Target, ubiquitinyl hydrolase 1 from Drosophila: MPARIYHERQVAQLCALHALNNLYQRRNLFTKQQLDNYCYALTPRVWLNPHRSWLGWGNYDINVIMYAVQQMNCETIWFDRRRDPHCLNLAEIFGFILNIGVAVRFAYYIQLPGVRSRHWVALRRIEGNYYNLDSKLAQPRCIGNANKFLDYLRQQLRPGNDHELFIIVRRQRAEQQCWLMPEYRLMQEGE

Starting design, a 64-residue minibinder: MSPRNRERVEQLERYERELERVGSPEARRLVRKIRRAIRELRETGSPRENFQVLREIFRFIARQ

Structure prediction before any mutation:
Amino acid sequence: MPARIYHERQVAQLCALHALNNLYQRRNLFTKQQLDNYCYALTPRVWLNPHRSWLGWGNYDINVIMYAVQQMNCETIWFDRRRDPHCLNLAEIFGFILNIGVAVRFAYYIQLPGVRSRHWVALRRIEGNYYNLDSKLAQPRCIGNANKFLDYLRQQLRPGNDHELFIIVRRQRAEQQCWLMPEYRLMQEGE
Amino acid sequence: MSPRNRERVEQLERYERELERVGSPEARRLVRKIRRAIRELRETGSPRENFQVLREIFRFIARQ
């Protein structure tokens, strides 16, 4: 039976917005206006120094995503790419946000050093399979079962890739490190 | 220190000033965590504490 999967295709440079709505599987759960309002809320003393909107078009960063998922009673965990994804307790994870750095080029042969364009991708389990919900795809791409998903994560996080993985966990599960298999959790013996 | 980490420190310092004005017990706890994150950025270059304290700051902001 084919899964019913909500998928937003990217409109211009709003990939963070599309990733969030694809993650939660809801049309218009977040809007551009809401994300702009979050940028405003996250800027100290914003009423004294009005936010300039010309930089906000489609260029949301991880801070806005972190804040947005908190409105849905989730938390964001920055995955340590030095660890093997086997350490993840996939059953306790709501979903994932993958950040892909793409080198910005001045011309075909000239890469602008240190300048990166960031693309945001939602990944999650739907009815037993993991899906790539990248807004640049025409439709969701099935990754497969948990084992195939772990292999996918290993491939995405190889040292040659400028990728970062963010784990989205329900707030209740984020405490006590439930996103990690028990044998990989940090001890609370002392600091 | 990298330009990226310098920007992180500046952002944390802005939050520190605002939270000091709030002055509540939770705000004061966050100020201590901010100071630790700034030290880590300066001493090791690691942004891990910065990410963690931002998560807590954002929860604080959302509850206001």
């Amino acid at each position: 039976m084919p899964a019913r999967i909500y998928h937003e295709r990217q409109v211009a440079q709003l990939c963070a917005l599309h990733a969030l709505n694809n993650l939660y599987q809801r049309r218009n759960l977040f809007t551009k206006q809401q994300l702009d309002n979050y940028c405003y809320a996250l800027t100290p003393r914003v009423w004294l120094n009005p936010h300039r909107s010309w930089l906000g078009w489609g260029n949301y960063d991880i801070n806005v995503i972190m804040y947005a998922v908190q409105q849905m009673n989730c938390e964001t965990i920055w995955f340590d790419r030095r660890r093997d994804p086997h350490c993840l307790n996939l059953a306790e994870i709501f979903g994932f946000i993958l950040n892909i750095g793409v080198a910005v080029r001045f011309a075909y042969y000239i890469q602008l050093p240190g300048v990166r364009s960031r693309h945001w991708v939602a990944l999650r389990r739907i009815e037993g399979n993991y899906y790539n919900l990248d807004s640049k795809l025409a439709q969701p791409r099935c990754i497969g079962n948990a084992n195939k998903f772990l292999d996918y994560l290993r491939q995405q996080l190889r040292p040659g890739n400028d990728h970062e993985l963010f784990i989205i966990v329900r707030r209740q599960r984020a405490e006590q490190q439930c996103w990690l298999m028990p044998e990989y959790r940090l001890m609370q013996e002392g600091e | 220190m990298s330009p990226r980490n310098r920007e992180r420190v500046e952002q944390l310092e802005r939050y520190e000033r605002e939270l000091e004005r709030v002055g509540s017990p939770e705000a004061r706890r966050l100020v201590r965590k901010i100071r630790r994150a700034i030290r880590e950025l300066r001493e090791t270059g690691s942004p891990r504490e910065n990410f963690q304290v931002l998560r807590e700051i954002f929860r604080f902001i959302a509850r206001q």

The site on the target ran from a helical face carrying Leu42, Asn63, Met66, Tyr67 and Gln70 to a strand carrying Glu75, Thr76, Ile77 and Trp78, with Pro44 and Arg45 in a loop to one side. The binder laid its third helix across the face and the strand, while its first helix met the loop. All structures and effects here were computed, with no assay behind them. Each mutant was made from the working design, the best so far, and compared with it.

The phenylalanine 51 to glutamine variant of the binder lost predicted affinity. Phe51, on the third helix, had rested against the target's Met66, Thr76, Ile77, Trp78 and Phe166. Gln51 kept only Trp78, and the binder's Arg55 also left Met66. A new salt bridge from binder Arg4 to target Glu164 did not make up the difference. A flexible, polar amide was probably a poor substitute for a ring in this largely nonpolar pocket.

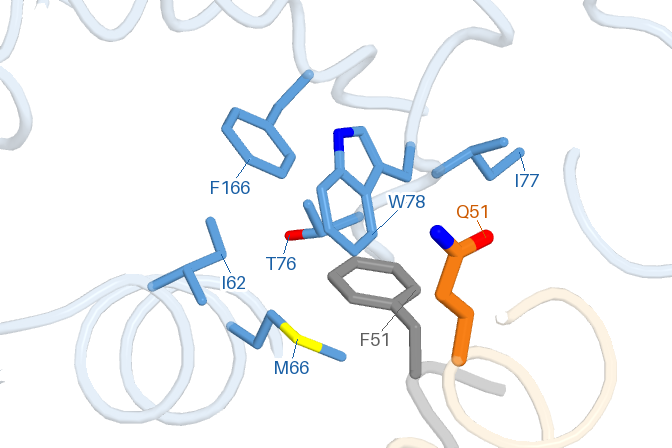
Phenylalanine 51 to glutamine among target Ile62, Met66, Thr76, Ile77, Trp78 and Phe166, with the old side chain gray, the new one orange and the target's residues blue. In every panel, a dashed line is a polar contact in that particular model; the text counts only contacts that most of the models share.

Carrying isoleucine 61 to methionine, the binder was predicted to be weaker than the working design. Ile61, near the end of the third helix, had leaned on target Tyr67, whereas Met61 reached to Leu42. The binder's Ala62 also lost Tyr67, and its Glu18 stopped packing against target Arg45. The longer, unbranched chain seemed to loosen the hold of the helix end on the tyrosine.

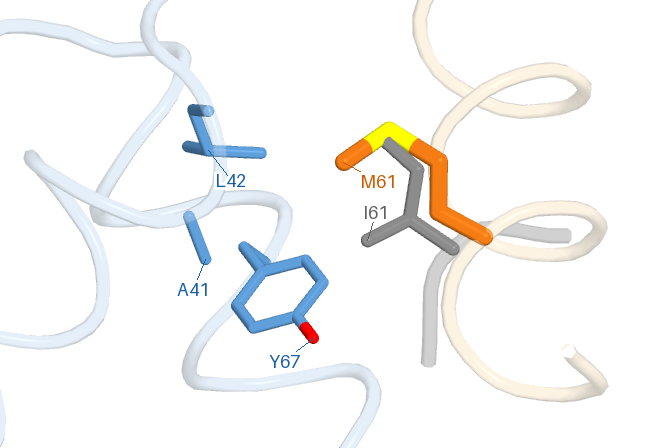
Isoleucine 61 to methionine, with target Ala41, Leu42 and Tyr67.

Changing phenylalanine 51 to leucine greatly weakened the modelled interaction. The mutant could not be placed reliably on the target, so there were no new contacts to read. Leucine is nonpolar but lacks the broad, flat face that had reached from target Met66 to Trp78 and Phe166. Hydrophobicity alone was apparently not enough.

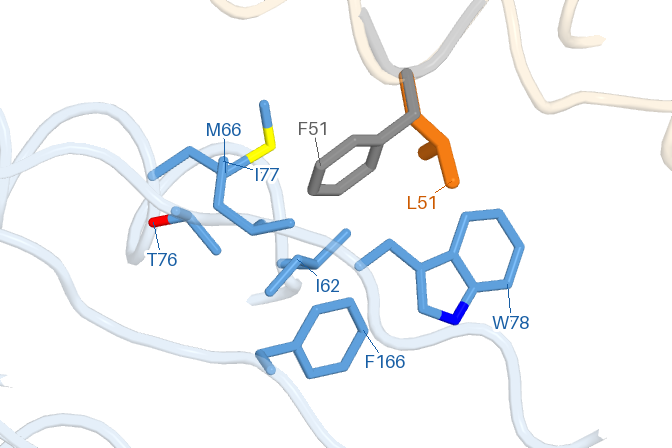
Phenylalanine 51 to leucine, laid onto the earlier design's pose, with target Met66, Trp78 and Phe166.

The variant with arginine 48 to leucine, arginine 55 to valine and arginine 59 to tryptophan lost much of its predicted affinity. Its position on the target became uncertain. All three arginines lay on the third helix and had met the target's strand: Arg48 hydrogen-bonded to the backbone of Trp78, Arg55 to the backbone of Thr76, and Arg59 formed a salt bridge with Glu75. The replacements removed that charge and reach together, so no single change could be blamed.

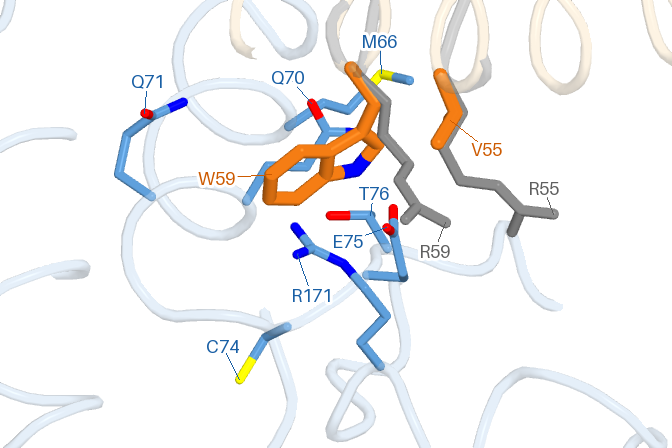
Arginine 59 to tryptophan and arginine 55 to valine, laid onto the earlier design's pose, with target Met66, Gln70, Glu75, Thr76 and Arg171.

With arginine 59 to tryptophan alone, the binder was expected to be far weaker than the working design. Again no dependable pose emerged. Besides pairing with target Glu75, Arg59 had lain along Gln70 and Arg171, tolerating the like charge of the latter. A rigid, neutral indole could not supply the salt bridge and may have been too bulky for this polar spot.

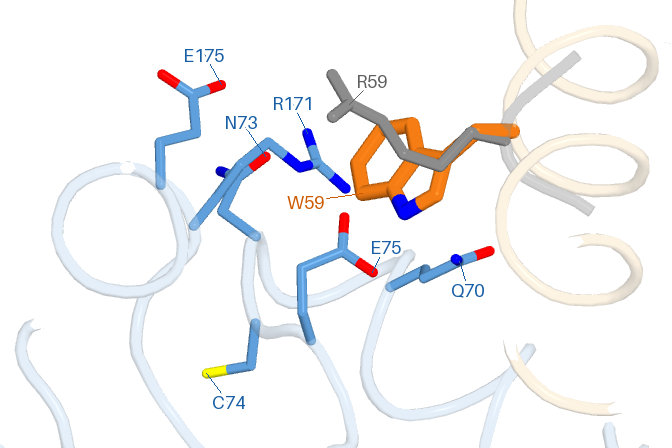
Arginine 59 to tryptophan, laid onto the earlier design's pose, with target Gln70, Glu75, Arg171 and Glu175.

Together, glutamate 18 to arginine, proline 47 to alanine and phenylalanine 58 to valine left the predicted interaction about where it was. On the first helix, Arg18 gave up the glutamate's salt bridge with target Arg45 and hydrogen-bonded to the backbone of Ala41 and Leu42. Ala47, in the loop before the third helix, touched target Trp78 as the proline had. Val58 retained target Leu42, Met66 and Tyr67 but not Asn63.

Elsewhere, binder Leu54 moved against target Asn63 and Met66, and Phe51 reached Ile62, while binder Arg14 and Tyr15 left target Pro44. Gains and losses may have cancelled. None of these changes was kept.

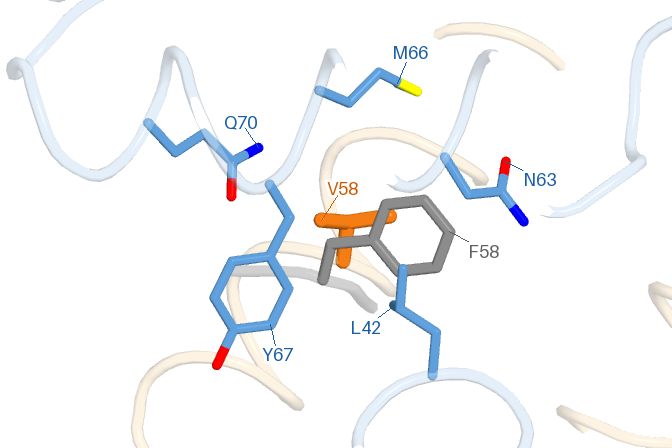
Phenylalanine 58 to valine, with target Leu42, Asn63, Met66, Tyr67 and Gln70.

The arginine 59 to glutamine variant lost a great deal of computed affinity. Gln59 still hydrogen-bonded to target Glu75, but the salt bridge and the contacts with Gln70 and Arg171 were gone. The binder shifted, its Phe51 leaving target Met66 and its Arg14 leaving Pro44, although Arg4 found target Asp162 and Glu164. With both tryptophan and glutamine faring badly, position 59 appeared to need a long, positive side chain.

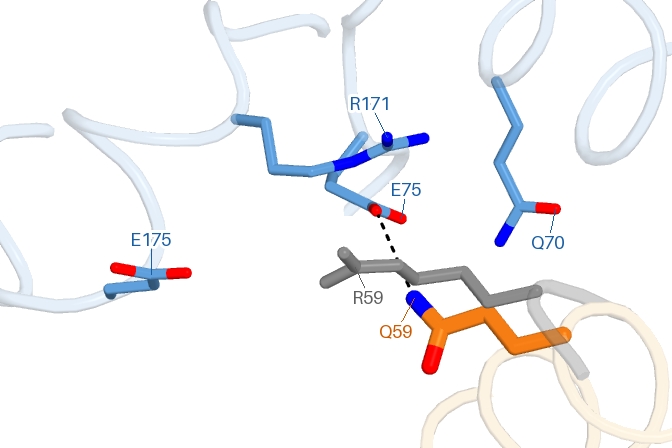
Arginine 59 to glutamine, with target Gln70, Glu75, Arg171 and Glu175.

Carrying phenylalanine 51 to isoleucine, the binder was predicted to be much weaker than the working design. It had no well-defined placement. Isoleucine branches close to the backbone and probably could not span the pocket between target Met66, Trp78 and Phe166. Every replacement so far at this position had removed the aromatic ring, and each had cost something.

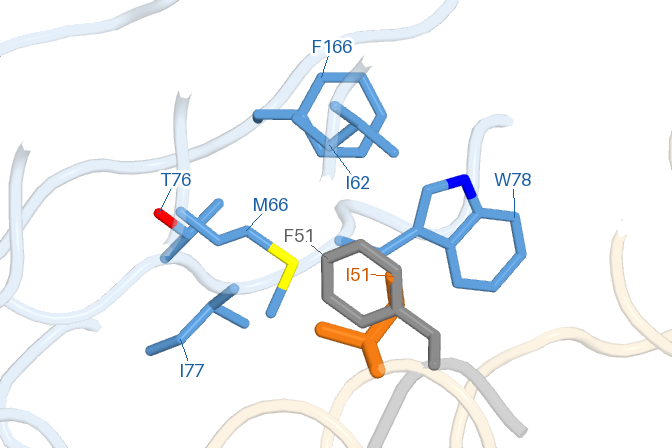
Phenylalanine 51 to isoleucine, with target Ile62, Met66, Thr76, Ile77, Trp78 and Phe166.

Changing arginine 55 to isoleucine sharply weakened the predicted interaction. The modelled complex was too uncertain to interpret. From the middle of the third helix, Arg55 had run along target Met66 and Glu75 to hydrogen-bond with the backbone of Thr76, while its own backbone bonded to Gln70. A short hydrocarbon side chain could neither reach the strand nor donate that bond to Thr76, which likely accounted for the loss.

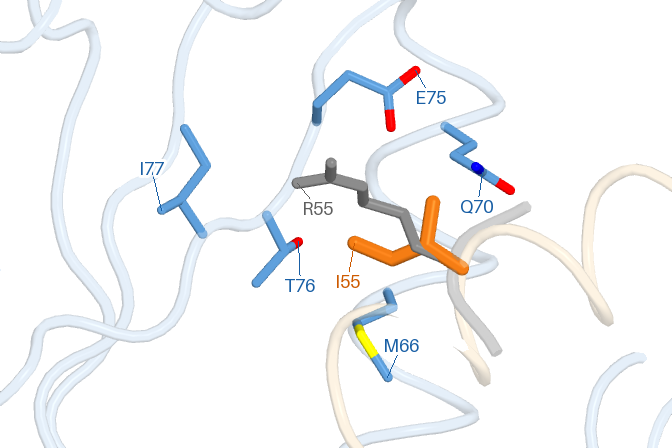
Arginine 55 to isoleucine, with target Met66, Gln70, Glu75, Thr76 and Ile77.

The arginine 55 to tryptophan variant also lost much of its modelled affinity. No trustworthy arrangement of the two proteins was found. Tryptophan offered bulk and a hydrogen-bond donor, but on a rigid, uncharged ring. The route past target Glu75 to Thr76 seemed to call for arginine's slender chain and charged tip.

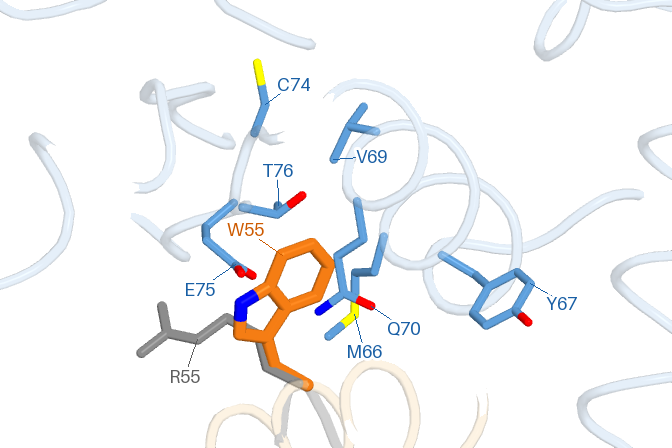
Arginine 55 to tryptophan, laid onto the earlier design's pose, with target Met66, Tyr67, Gln70, Glu75 and Thr76.

With glutamate 18 to lysine, arginine 55 to methionine and alanine 62 to valine, the binder was expected to be far weaker than the working design. Its pose was again unresolved. Lys18 put a positive charge where the glutamate had paired with target Arg45, Met55 lacked the tip that had bonded to Thr76, and Val62 added bulk where the alanine had touched Tyr67. The other results at position 55 made methionine a plausible cause, but the changes were not separated.

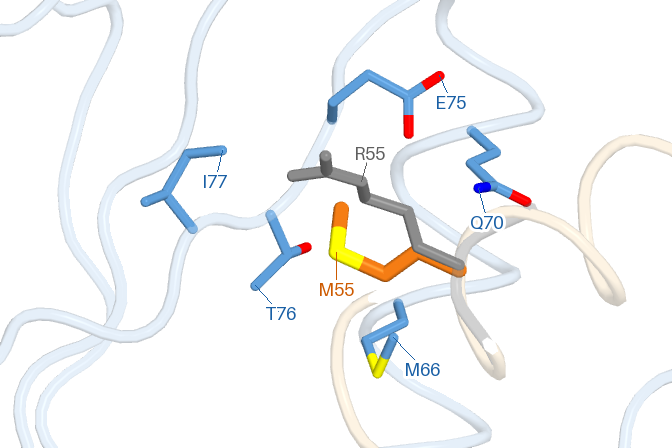
Arginine 55 to methionine, laid onto the earlier design's pose, with target Met66, Gln70, Glu75, Thr76 and Ile77.

Together, glutamate 10 to alanine, glutamate 13 to glutamine and arginine 14 to glycine strengthened the predicted interaction. All three lay on the first helix, where neither glutamate had made a lasting target contact and Arg14 had rested on target Pro44. Afterwards Ala10 grazed target Trp47, Gly14 brushed Pro44 and Val46, and Gln13 stayed clear. Binder Tyr15 gained packing against target Leu42, and Phe51 against Ile62. Smaller side chains may have let the helix settle against the loop, though the credit belonged to the set. This mutant became the working design.

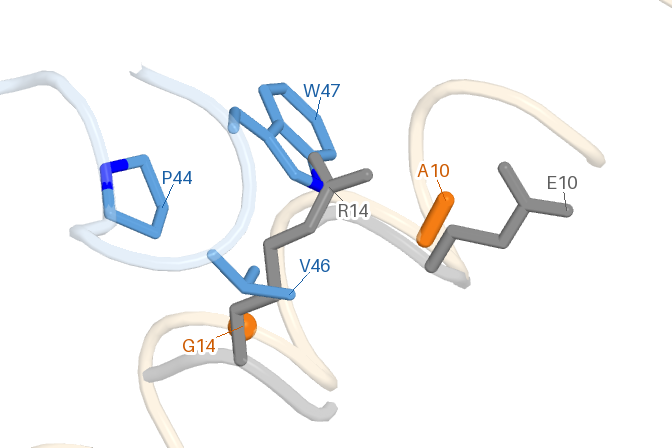
Arginine 14 to glycine and glutamate 10 to alanine, with target Pro44, Val46 and Trp47.

The tyrosine 15 to lysine variant suffered a large loss of predicted affinity. Tyr15, on the first helix, had hydrogen-bonded to the backbone of target Leu42 and packed against Leu42 and Pro44. Lys15 preserved the bond but not the packing. The binder moved, and its Glu18 and Arg48 lost their bonds to the backbone of target Arg45 and Trp78 respectively, while Arg4 again paired with Asp162 and Glu164. The ring's nonpolar surface therefore seemed important for seating this helix.

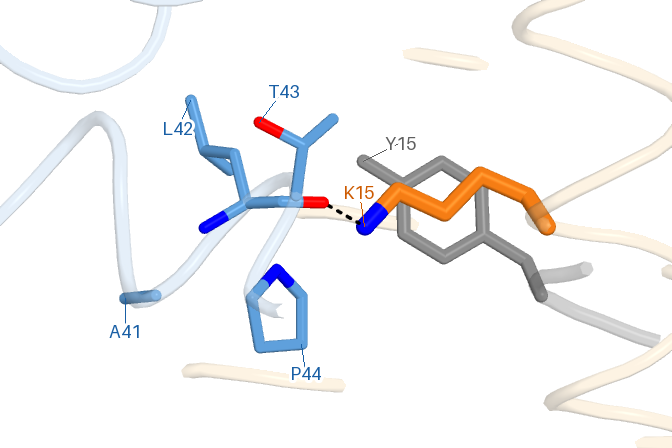
Tyrosine 15 to lysine, with target Ala41, Leu42, Thr43 and Pro44.

Carrying valine 22 to isoleucine, the binder was predicted to be stronger than the working design. Neither residue at this first-helix position made steady contact with the target. Elsewhere, binder Arg48 came off target Asp80 and Phe51 came off Ile62, so the contacts did not explain the gain. Better packing within the binder was possible but unproven. Ile22 was carried forward.

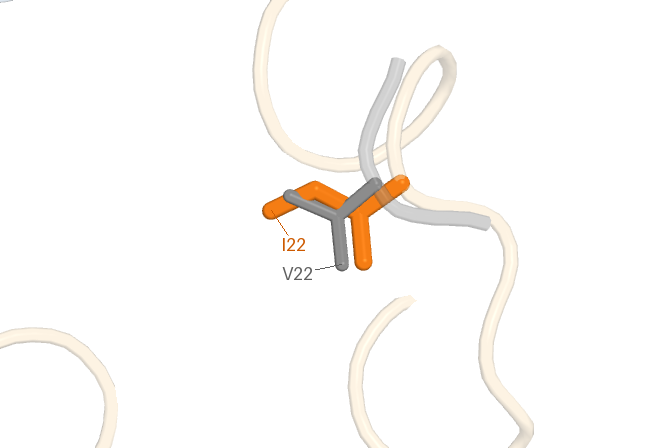
Valine 22 to isoleucine, with no target residue near enough to draw.

Changing phenylalanine 51 to tyrosine strengthened the computed interaction. Tyr51 held on to target Met66, Trp78 and Phe166, and exchanged Thr76 and Ile77 for Ile62. Unlike glutamine, leucine and isoleucine, it retained the aromatic ring, although no hydrogen bond was seen for its hydroxyl.

The binder also shifted. Its Arg4 and Arg8 formed salt bridges with target Glu164, with Arg4 coming near the like charge of Arg118. Meanwhile Glu18 and Arg48 lost their bonds to the target's backbone, and Arg55 left Met66. The Arg4 bridge had also appeared in mutants that fared worse, so it was unlikely to explain the gain alone. Tyr51 joined the working design.

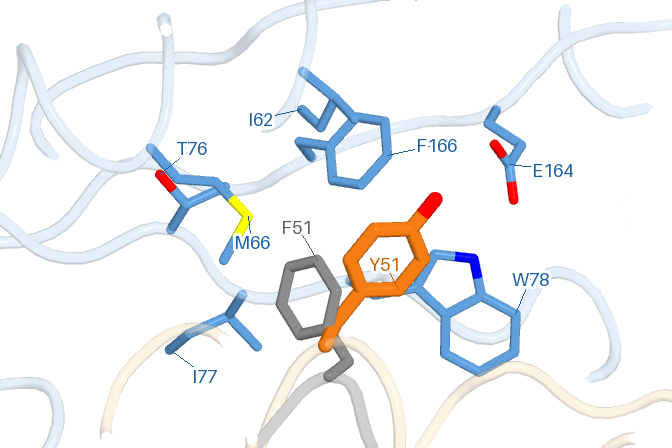
Phenylalanine 51 to tyrosine, with target Ile62, Met66, Trp78, Glu164 and Phe166.

The alanine 62 to serine variant kept about the same predicted affinity. At the end of the third helix, Ser62 sat against target Tyr67 just as the alanine had, and its hydroxyl added no new contact. Either small side chain seemed to fit, and Ala62 was retained.

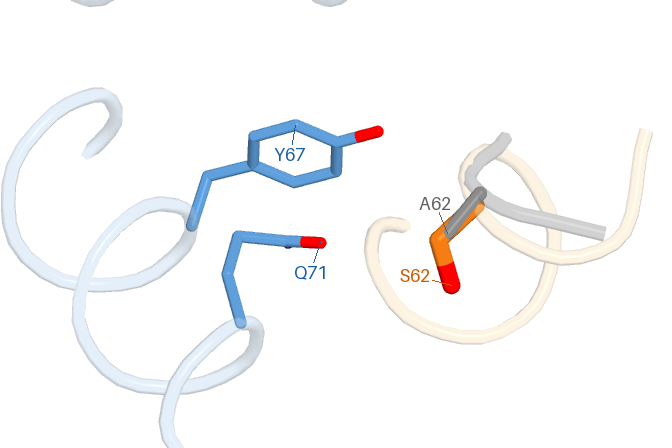
Alanine 62 to serine, with target Tyr67 and Gln71.

The best design overall carried Ala10, Gln13, Gly14, Ile22 and Tyr51. It had a confidently modelled interface and was predicted to bind far better than the starting design.

Final design: MSPRNRERVAQLQGYERELERIGSPEARRLVRKIRRAIRELRETGSPRENYQVLREIFRFIARQ

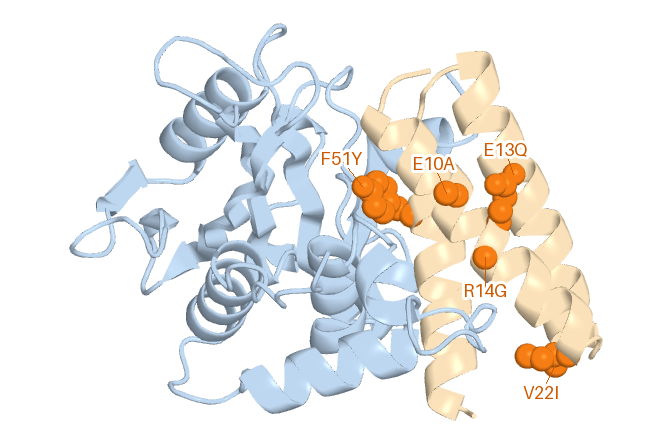
The whole final complex, with the target pale blue, the binder pale orange and the side chains that differ from the start as orange spheres.

For this target, the predictions favored a binder with an aromatic ring at position 51, tyrosine ahead of phenylalanine, against target Met66, Trp78 and Phe166. They favored arginine at 55, reaching the backbone of target Thr76, and at 59, pairing with Glu75. On the first helix they favored tyrosine at 15 against target Leu42 and Pro44, along with the combination of Ala10, Gln13 and Gly14. Isoleucine was preferred to valine at 22, away from the interface, and to methionine at 61. Position 62 accepted alanine or serine, while changes at 18, 47 and 58 were tolerated as a group.

The changes to avoid, by the same predictions, were nonaromatic side chains at 51, uncharged replacements for Arg55 or Arg59, and lysine in place of Tyr15. Extra salt bridges to the target's Asp162 and Glu164 did not compensate for losing those central contacts.